Student: This site on a Sphingobacterium cyclic nucleotide-binding domain protein mixes greasy side chains with charged ones. How can a small helical binder cover the first without stranding the second?

Target: MEKLVDETKSNCSYTKGKVRKELEHLLNKHGIKSSLSKQMFYEKCKIRTLVKGSAVFFEGKVNNSEYVLLSGILHRYNSCEKENVVTTGFYIPKALITPHFLRTKNNKSIFGLHAVTDVVIAEISLKEYKRLRKLFKEFEAFERHYIQEEILHISHNKVFLRCYDAKERLLFFRRQFPDLENSIPHSLIASYLGITHVSLSRLRGEIAKSKITVEESNNS

Starting binder: MSKLEEIMEKLEELIEEAKEKGYDDKELLRFLEALIKFVKSKKISKKFRKQMVKPFEEIVELMEKLIK

This is the structural model for those sequences.
Amino acid sequence: MEKLVDETKSNCSYTKGKVRKELEHLLNKHGIKSSLSKQMFYEKCKIRTLVKGSAVFFEGKVNNSEYVLLSGILHRYNSCEKENVVTTGFYIPKALITPHFLRTKNNKSIFGLHAVTDVVIAEISLKEYKRLRKLFKEFEAFERHYIQEEILHISHNKVFLRCYDAKERLLFFRRQFPDLENSIPHSLIASYLGITHVSLSRLRGEIAKSKITVEESNNS
Amino acid sequence: MSKLEEIMEKLEELIEEAKEKGYDDKELLRFLEALIKFVKSKKISKKFRKQMVKPFEEIVELMEKLIK
């Protein structure tokens, strides 16, 4: 794990000091301000590199860690009937992954989490995280942020996508993830939107034509 | 009053409670208000209305945790 952030040689731009700086910045952004709490979180983390296609955790399996995405793209997914996989969300770096208490039932994961690209993650055991939570009240604000994120996820994935047509879904996806469409396989985007890959391709073309027409009329 | 309407009314109550307590993420509250208005204003099929019950129940539960 520490070989990824080897102080002497790292080809992934993740030295030990850079990982700490980025992690502390992310924790601070989410209300964890104490130098001691950030140091203790970092010291208990294991940094892992996963190749594209690797699982961070599987749907229905026990998982006892919390995660931070430092680099690369992850997707959350569920299995549906007939062995198909449906993408239900994406994580873009730098991101805190949905905490254990929001993504498990009876200690088993309620969705799978897989690497869309090569990723770098920080992993802290649930046991160590709970110790930090007990010692530092600022982790309550940290957890509140994730409750907010899960509310938004449910709203977008389970309410909004069911109420809008495919064009509206794609436009909202682009607003939520402005750089993702050019970075990942379009089959995952189509799965997330609940449409076929062919329908996505046609829709992208239709929107591009509409933008050209609007820009031409506005050039006066 | 349908199940969905009862649950959305509960969510509206939680939003107002959050405002009274000075909840700091005003964008989330505005978003949820707009979501409720959108669902109420659409001629959504009976099938979709039934499908909305569980998602809104989940949102209510999370909001209760959030403003506790």

Tutor: We can take it candidate by candidate, with every structure and shift in binding computed, not measured. Residues numbered above 100 are the target's; the rest are the binder's.

Student: Leu62 rests against Ile147, Glu150 and Ile151, while Lys65 grazes Ile147. If we change leucine 62 to arginine and lysine 65 to proline, which way does binding move?

Tutor: Sharply downward, the prediction says. No reliable pose emerges. Charge among isoleucines and proline within a helix are both plausible causes.

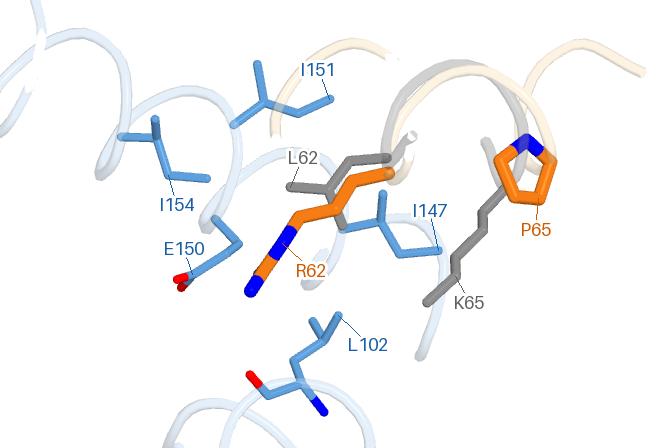
Leucine 62 to arginine and lysine 65 to proline near Ile147, Glu150 and Ile151, with old side chains gray, new ones orange and target residues blue. In every panel, a dashed line is a polar contact in that particular model; only those that persist from model to model count as bonds in the text.

Student: Leu35 lies against Ser155 and Val159. Should we expect improvement from leucine 35 to methionine?

Tutor: No, expect a steep decline. Methionine keeps those partners, but Phe38 loses Tyr164. A longer, unbranched chain may fit less snugly.

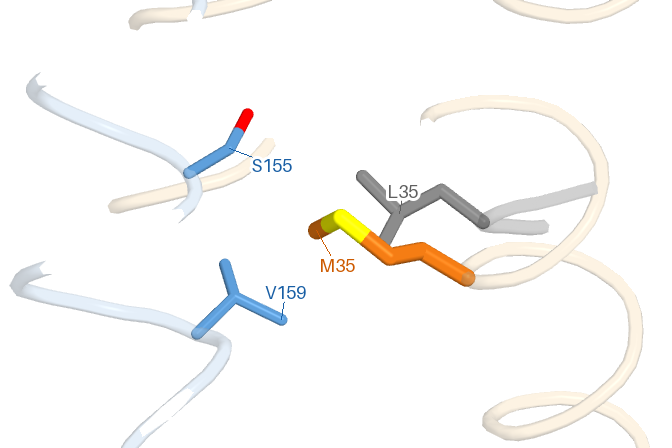
Leucine 35 to methionine, beside Ser155 and Val159.

Student: How does leucine 35 to alanine fare against those same partners?

Tutor: Much worse, as modelled. Alanine hardly reaches Val159, and Tyr23 loses its hydrogen bond to Gln148. The position probably needs branched bulk.

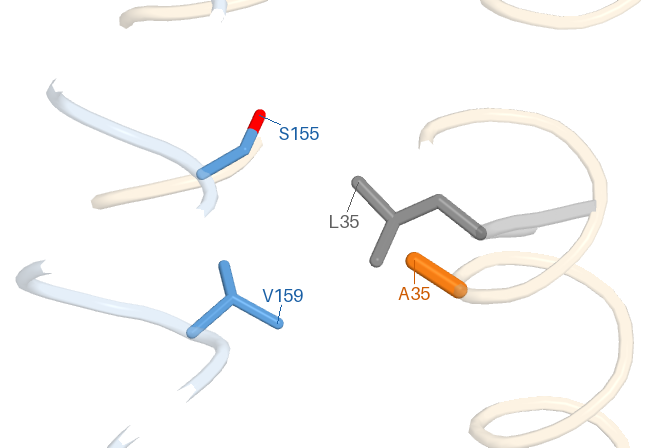
Leucine 35 to alanine, beside Ser155 and Val159.

Student: Glu58 forms a salt bridge with Lys158. Where does glutamate 58 to threonine take binding?

Tutor: Downward, most likely. Threonine touches Ile154, perhaps offering too little nonpolar surface to repay the lost bridge.

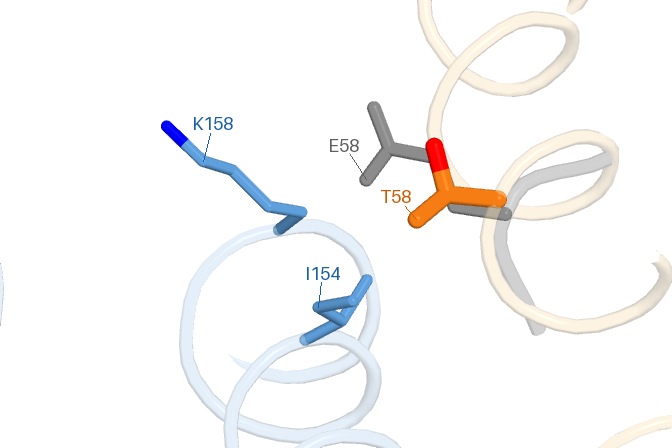
Glutamate 58 to threonine, with Ile154 and Lys158.

Student: Pro55 leans on Lys158, and Lys65 brushes Ile147. Would proline 55 to leucine with lysine 65 to methionine help?

Tutor: No, a large decline is predicted. Without a dependable pose, contacts cannot say which change is responsible.

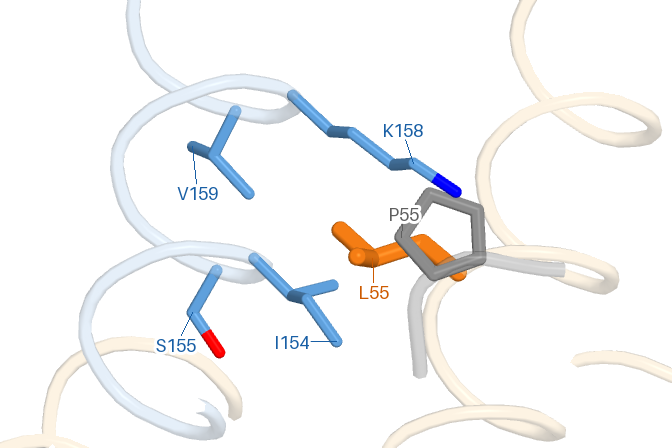
Proline 55 to leucine, near Ile154, Lys158 and Val159.

Student: Gln51 only skims Arg162, as Lys65 does Ile147. How does glutamine 51 to lysine with lysine 65 to glycine fare?

Tutor: Far worse in the prediction, with no trustworthy pose. Lysine may repel Arg162, and glycine may loosen the helix.

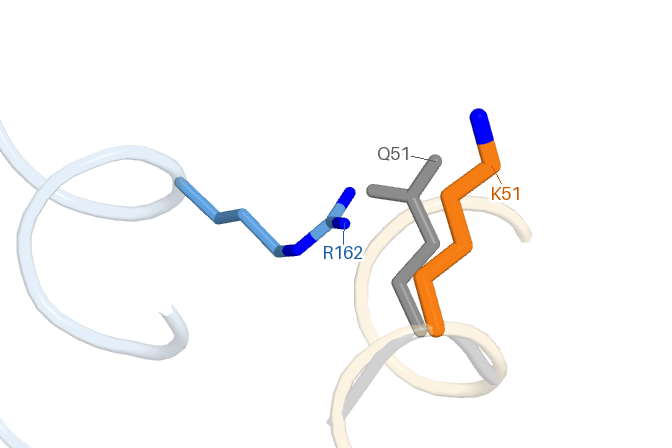
Glutamine 51 to lysine, beside Arg162.

Student: Back to Pro55, against Lys158. Which way does proline 55 to glutamine move binding?

Tutor: Steeply downward, most likely. Glutamine reaches Ile154, Lys158 and Val159, so wider contact does not explain the result.

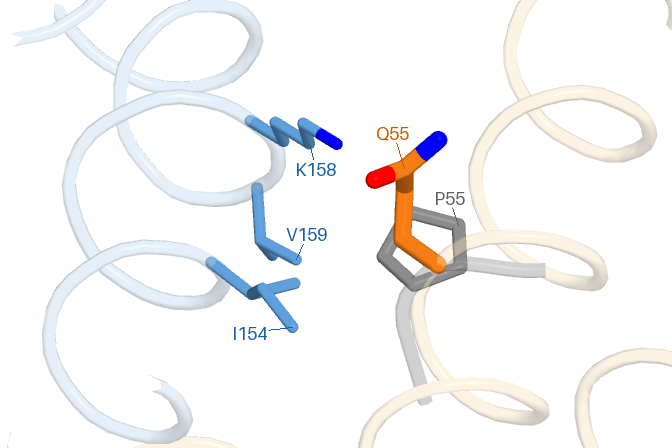
Proline 55 to glutamine, with Ile154, Lys158 and Val159.

Student: Leu66 sits against Arg144, Ile147 and Gln148, with a backbone hydrogen bond to Arg144. Should leucine 66 to lysine improve things?

Tutor: No, expect a large decline. The pose becomes uncertain, plausibly because a positive charge replaces nonpolar packing beside an arginine.

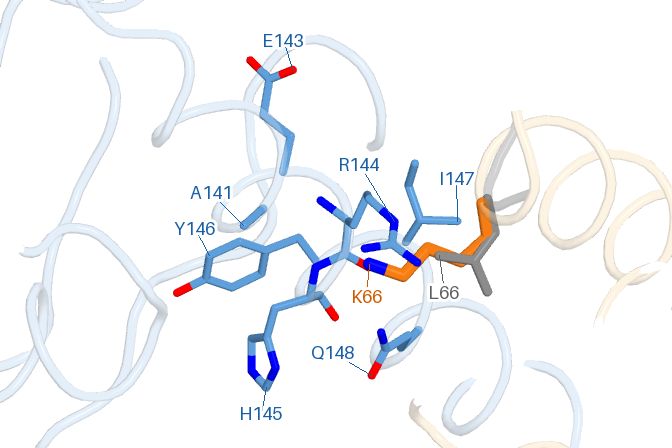
Leucine 66 to lysine, near Arg144, Ile147 and Gln148.

Student: Ile44, in a loop, grazes Cys163, and Pro55 meets Lys158. How does isoleucine 44 to leucine with proline 55 to aspartate fare?

Tutor: Better, as predicted, making this the best design so far. Leu44 settles against Cys163, and Gln51 gains a hydrogen bond to Arg162. Asp55 touches what glutamine did but adds a salt bridge to Arg162. Charge pairing may be the difference, though neither change is isolated.

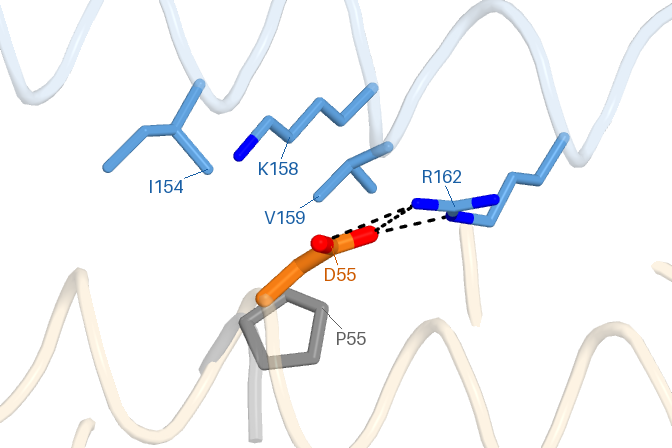
Proline 55 to aspartate, with Ile154, Lys158, Val159 and Arg162.

Student: In that design Phe48 rests on Arg162. Where does phenylalanine 48 to alanine send binding?

Tutor: Upward, most likely, and we carry it forward. Alanine scarcely touches Arg162, so contacts do not explain the gain. Removing the ring may give the arginine room to meet its polar partners.

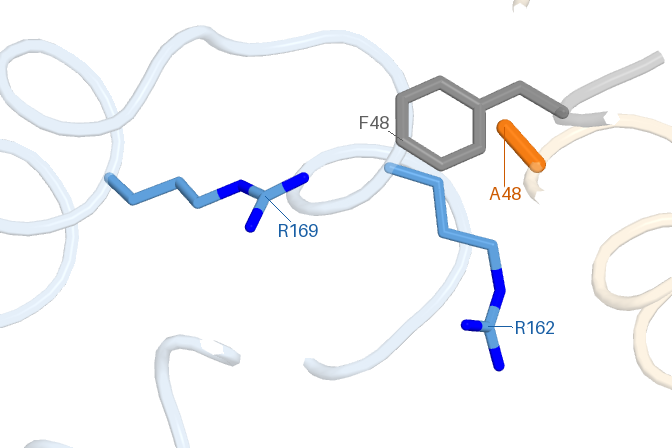
Phenylalanine 48 to alanine, near Arg162 and Arg169.

Student: Phe38 now covers Phe160, Cys163 and Tyr164, and Ile59 meets Ile154. Should phenylalanine 38 to methionine with isoleucine 59 to tyrosine help?

Tutor: No, expect a severe decline. No convincing pose forms. Losing aromatic packing at 38 or crowding at 59 could be responsible.

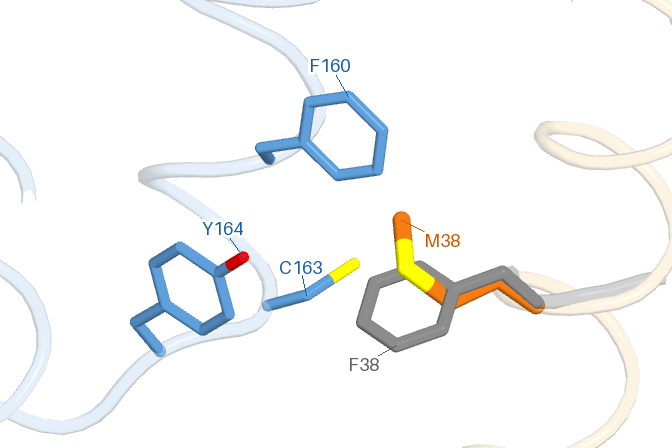
Phenylalanine 38 to methionine, near Phe160, Cys163 and Tyr164.

Student: Phe31 spans Leu152, Ser155, His156 and Phe160. How does phenylalanine 31 to isoleucine fare, together with phenylalanine 38 to tryptophan on the patch just described?

Tutor: Much worse, by prediction. Ile31 keeps only Leu152, and Trp38 only Cys163. Both let go of Phe160, suggesting that the original rings suit this surface.

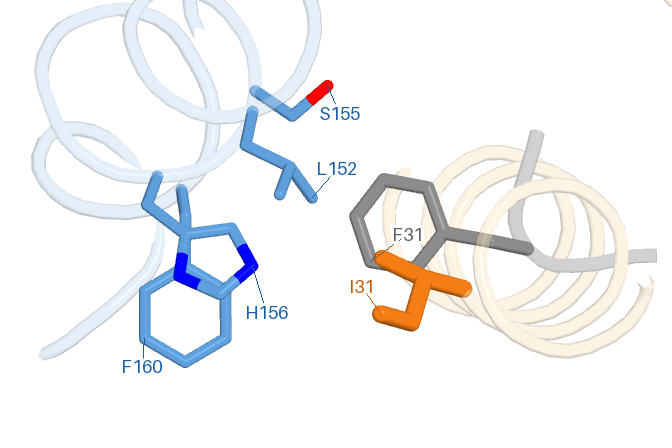
Phenylalanine 31 to isoleucine, with Leu152, Ser155, His156 and Phe160.

Student: Leu62 contacts Ile147, Glu150 and Ile151, and Met63 also meets Ile151. Which way do leucine 62 to phenylalanine and methionine 63 to leucine move binding?

Tutor: Far downward, most likely. Phe62 shifts to Leu102, Ile151 and Ile154, while Leu63 makes no lasting contact. Phe31, Leu35 and Phe38 all lose Phe160, so the binder may be sitting differently.

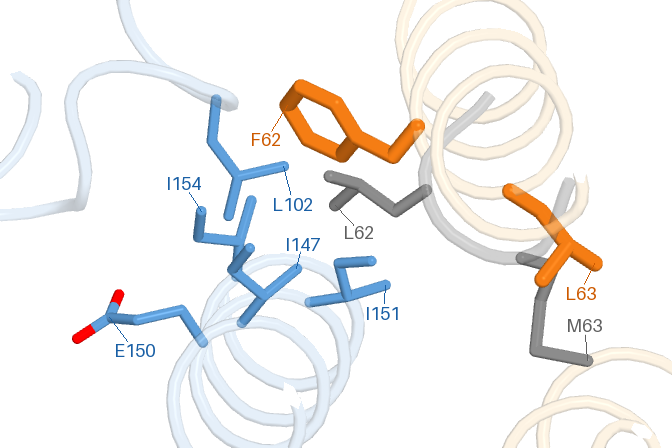
Leucine 62 to phenylalanine and methionine 63 to leucine, near Leu102, Ile147, Ile151 and Ile154.

Student: Leu35 touches Ser155, Val159 and Phe160; Leu66 touches Arg144, Ile147 and Gln148. Should leucine 35 to isoleucine with leucine 66 to tyrosine improve the binder?

Tutor: No, expect no meaningful change, so neither is kept. Ile35 retains Phe160 and Tyr66 retains Arg144 and Ile147, though Tyr23 loses its hydrogen bond. Branched bulk at 35 and a large uncharged residue at 66 seem tolerable together.

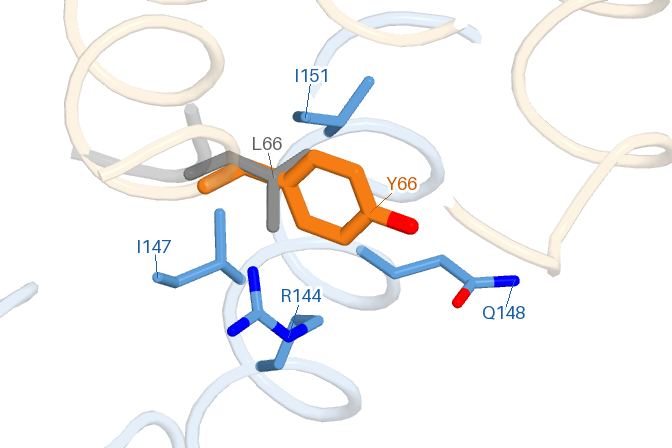
Leucine 66 to tyrosine, with Arg144, Ile147 and Gln148.

Student: Ile59 lies on Ile154, with Leu62 nearby on Ile147, Glu150 and Ile151. How does isoleucine 59 to leucine with leucine 62 to phenylalanine fare?

Tutor: Far worse, as computed, and without a settled pose. Both candidates carrying Phe62 decline, hinting that the ring is too bulky, though it never appears alone.

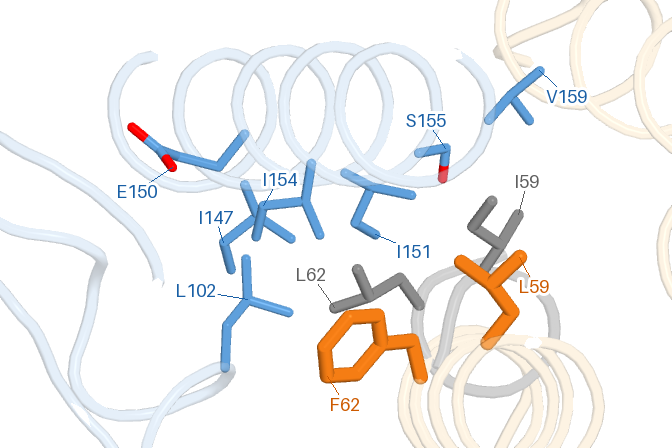
Isoleucine 59 to leucine and leucine 62 to phenylalanine, near Ile147, Ile151 and Ile154.

Student: Lys42 touches Cys163, while Glu58 touches Ile154 and pairs with Lys158. Where do lysine 42 to arginine and glutamate 58 to isoleucine take binding?

Tutor: Upward, most likely, giving a new best design so far. Arg42 hydrogen-bonds to the backbone of Cys163 and forms a salt bridge with Glu168. Ile58 gives up its bridge but nestles against Leu102 and Ile154, perhaps supplying the nonpolar surface threonine lacks. Either change could account for the gain.

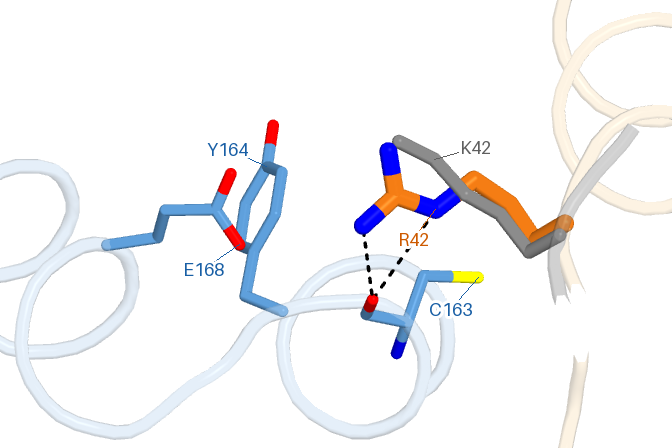
Lysine 42 to arginine, with Cys163, Tyr164 and Glu168.

Student: Met52 lies across Val159 and Arg162, and Leu62 now meets Phe101, Leu102, Ile147, Glu150 and Ile151. Should methionine 52 to isoleucine with leucine 62 to histidine help?

Tutor: No, expect a large decline. Neither new residue holds a steady contact. Isoleucine may lack methionine's reach, and histidine is probably too polar for this patch.

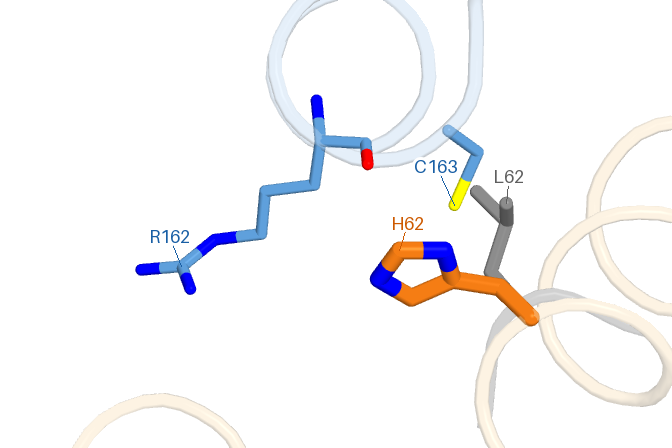
Leucine 62 to histidine, with the target's Arg162 and Cys163 drawn.

Student: Which design comes out best overall?

Tutor: The one combining lysine 42 to arginine, isoleucine 44 to leucine, phenylalanine 48 to alanine, proline 55 to aspartate and glutamate 58 to isoleucine. It is predicted to bind far better than the start, with a confidently modelled interface.

Final binder: MSKLEEIMEKLEELIEEAKEKGYDDKELLRFLEALIKFVKSRKLSKKARKQMVKDFEIIVELMEKLIK

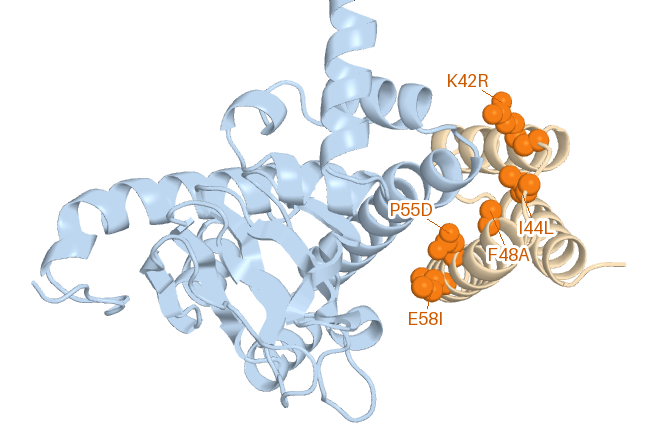
The final complex, with the target pale blue, the binder pale orange and side chains that differ from the start as orange spheres.

Student: So what does this target want from a binder?

Tutor: The predictions favor a closely fitted nonpolar core with matched charges at its edge. Phe31, Leu35 and Phe38 cover the surface around Phe160, while Met52, Ile58, Ile59, Leu62 and Leu66 follow the stretch from Val159 to Ile147. At the edge, they favor aspartate at 55 facing Arg162, a small residue at 48, and arginine at 42 facing Glu168, with Leu44 against Cys163.

They argue against methionine or alanine at 35, threonine at 58, glutamine at 55 and lysine at 66. Replacing Phe31, Phe38, Ile59 or Leu62 also looks risky, though that evidence, like the support for every retained change except Ala48, comes from paired changes.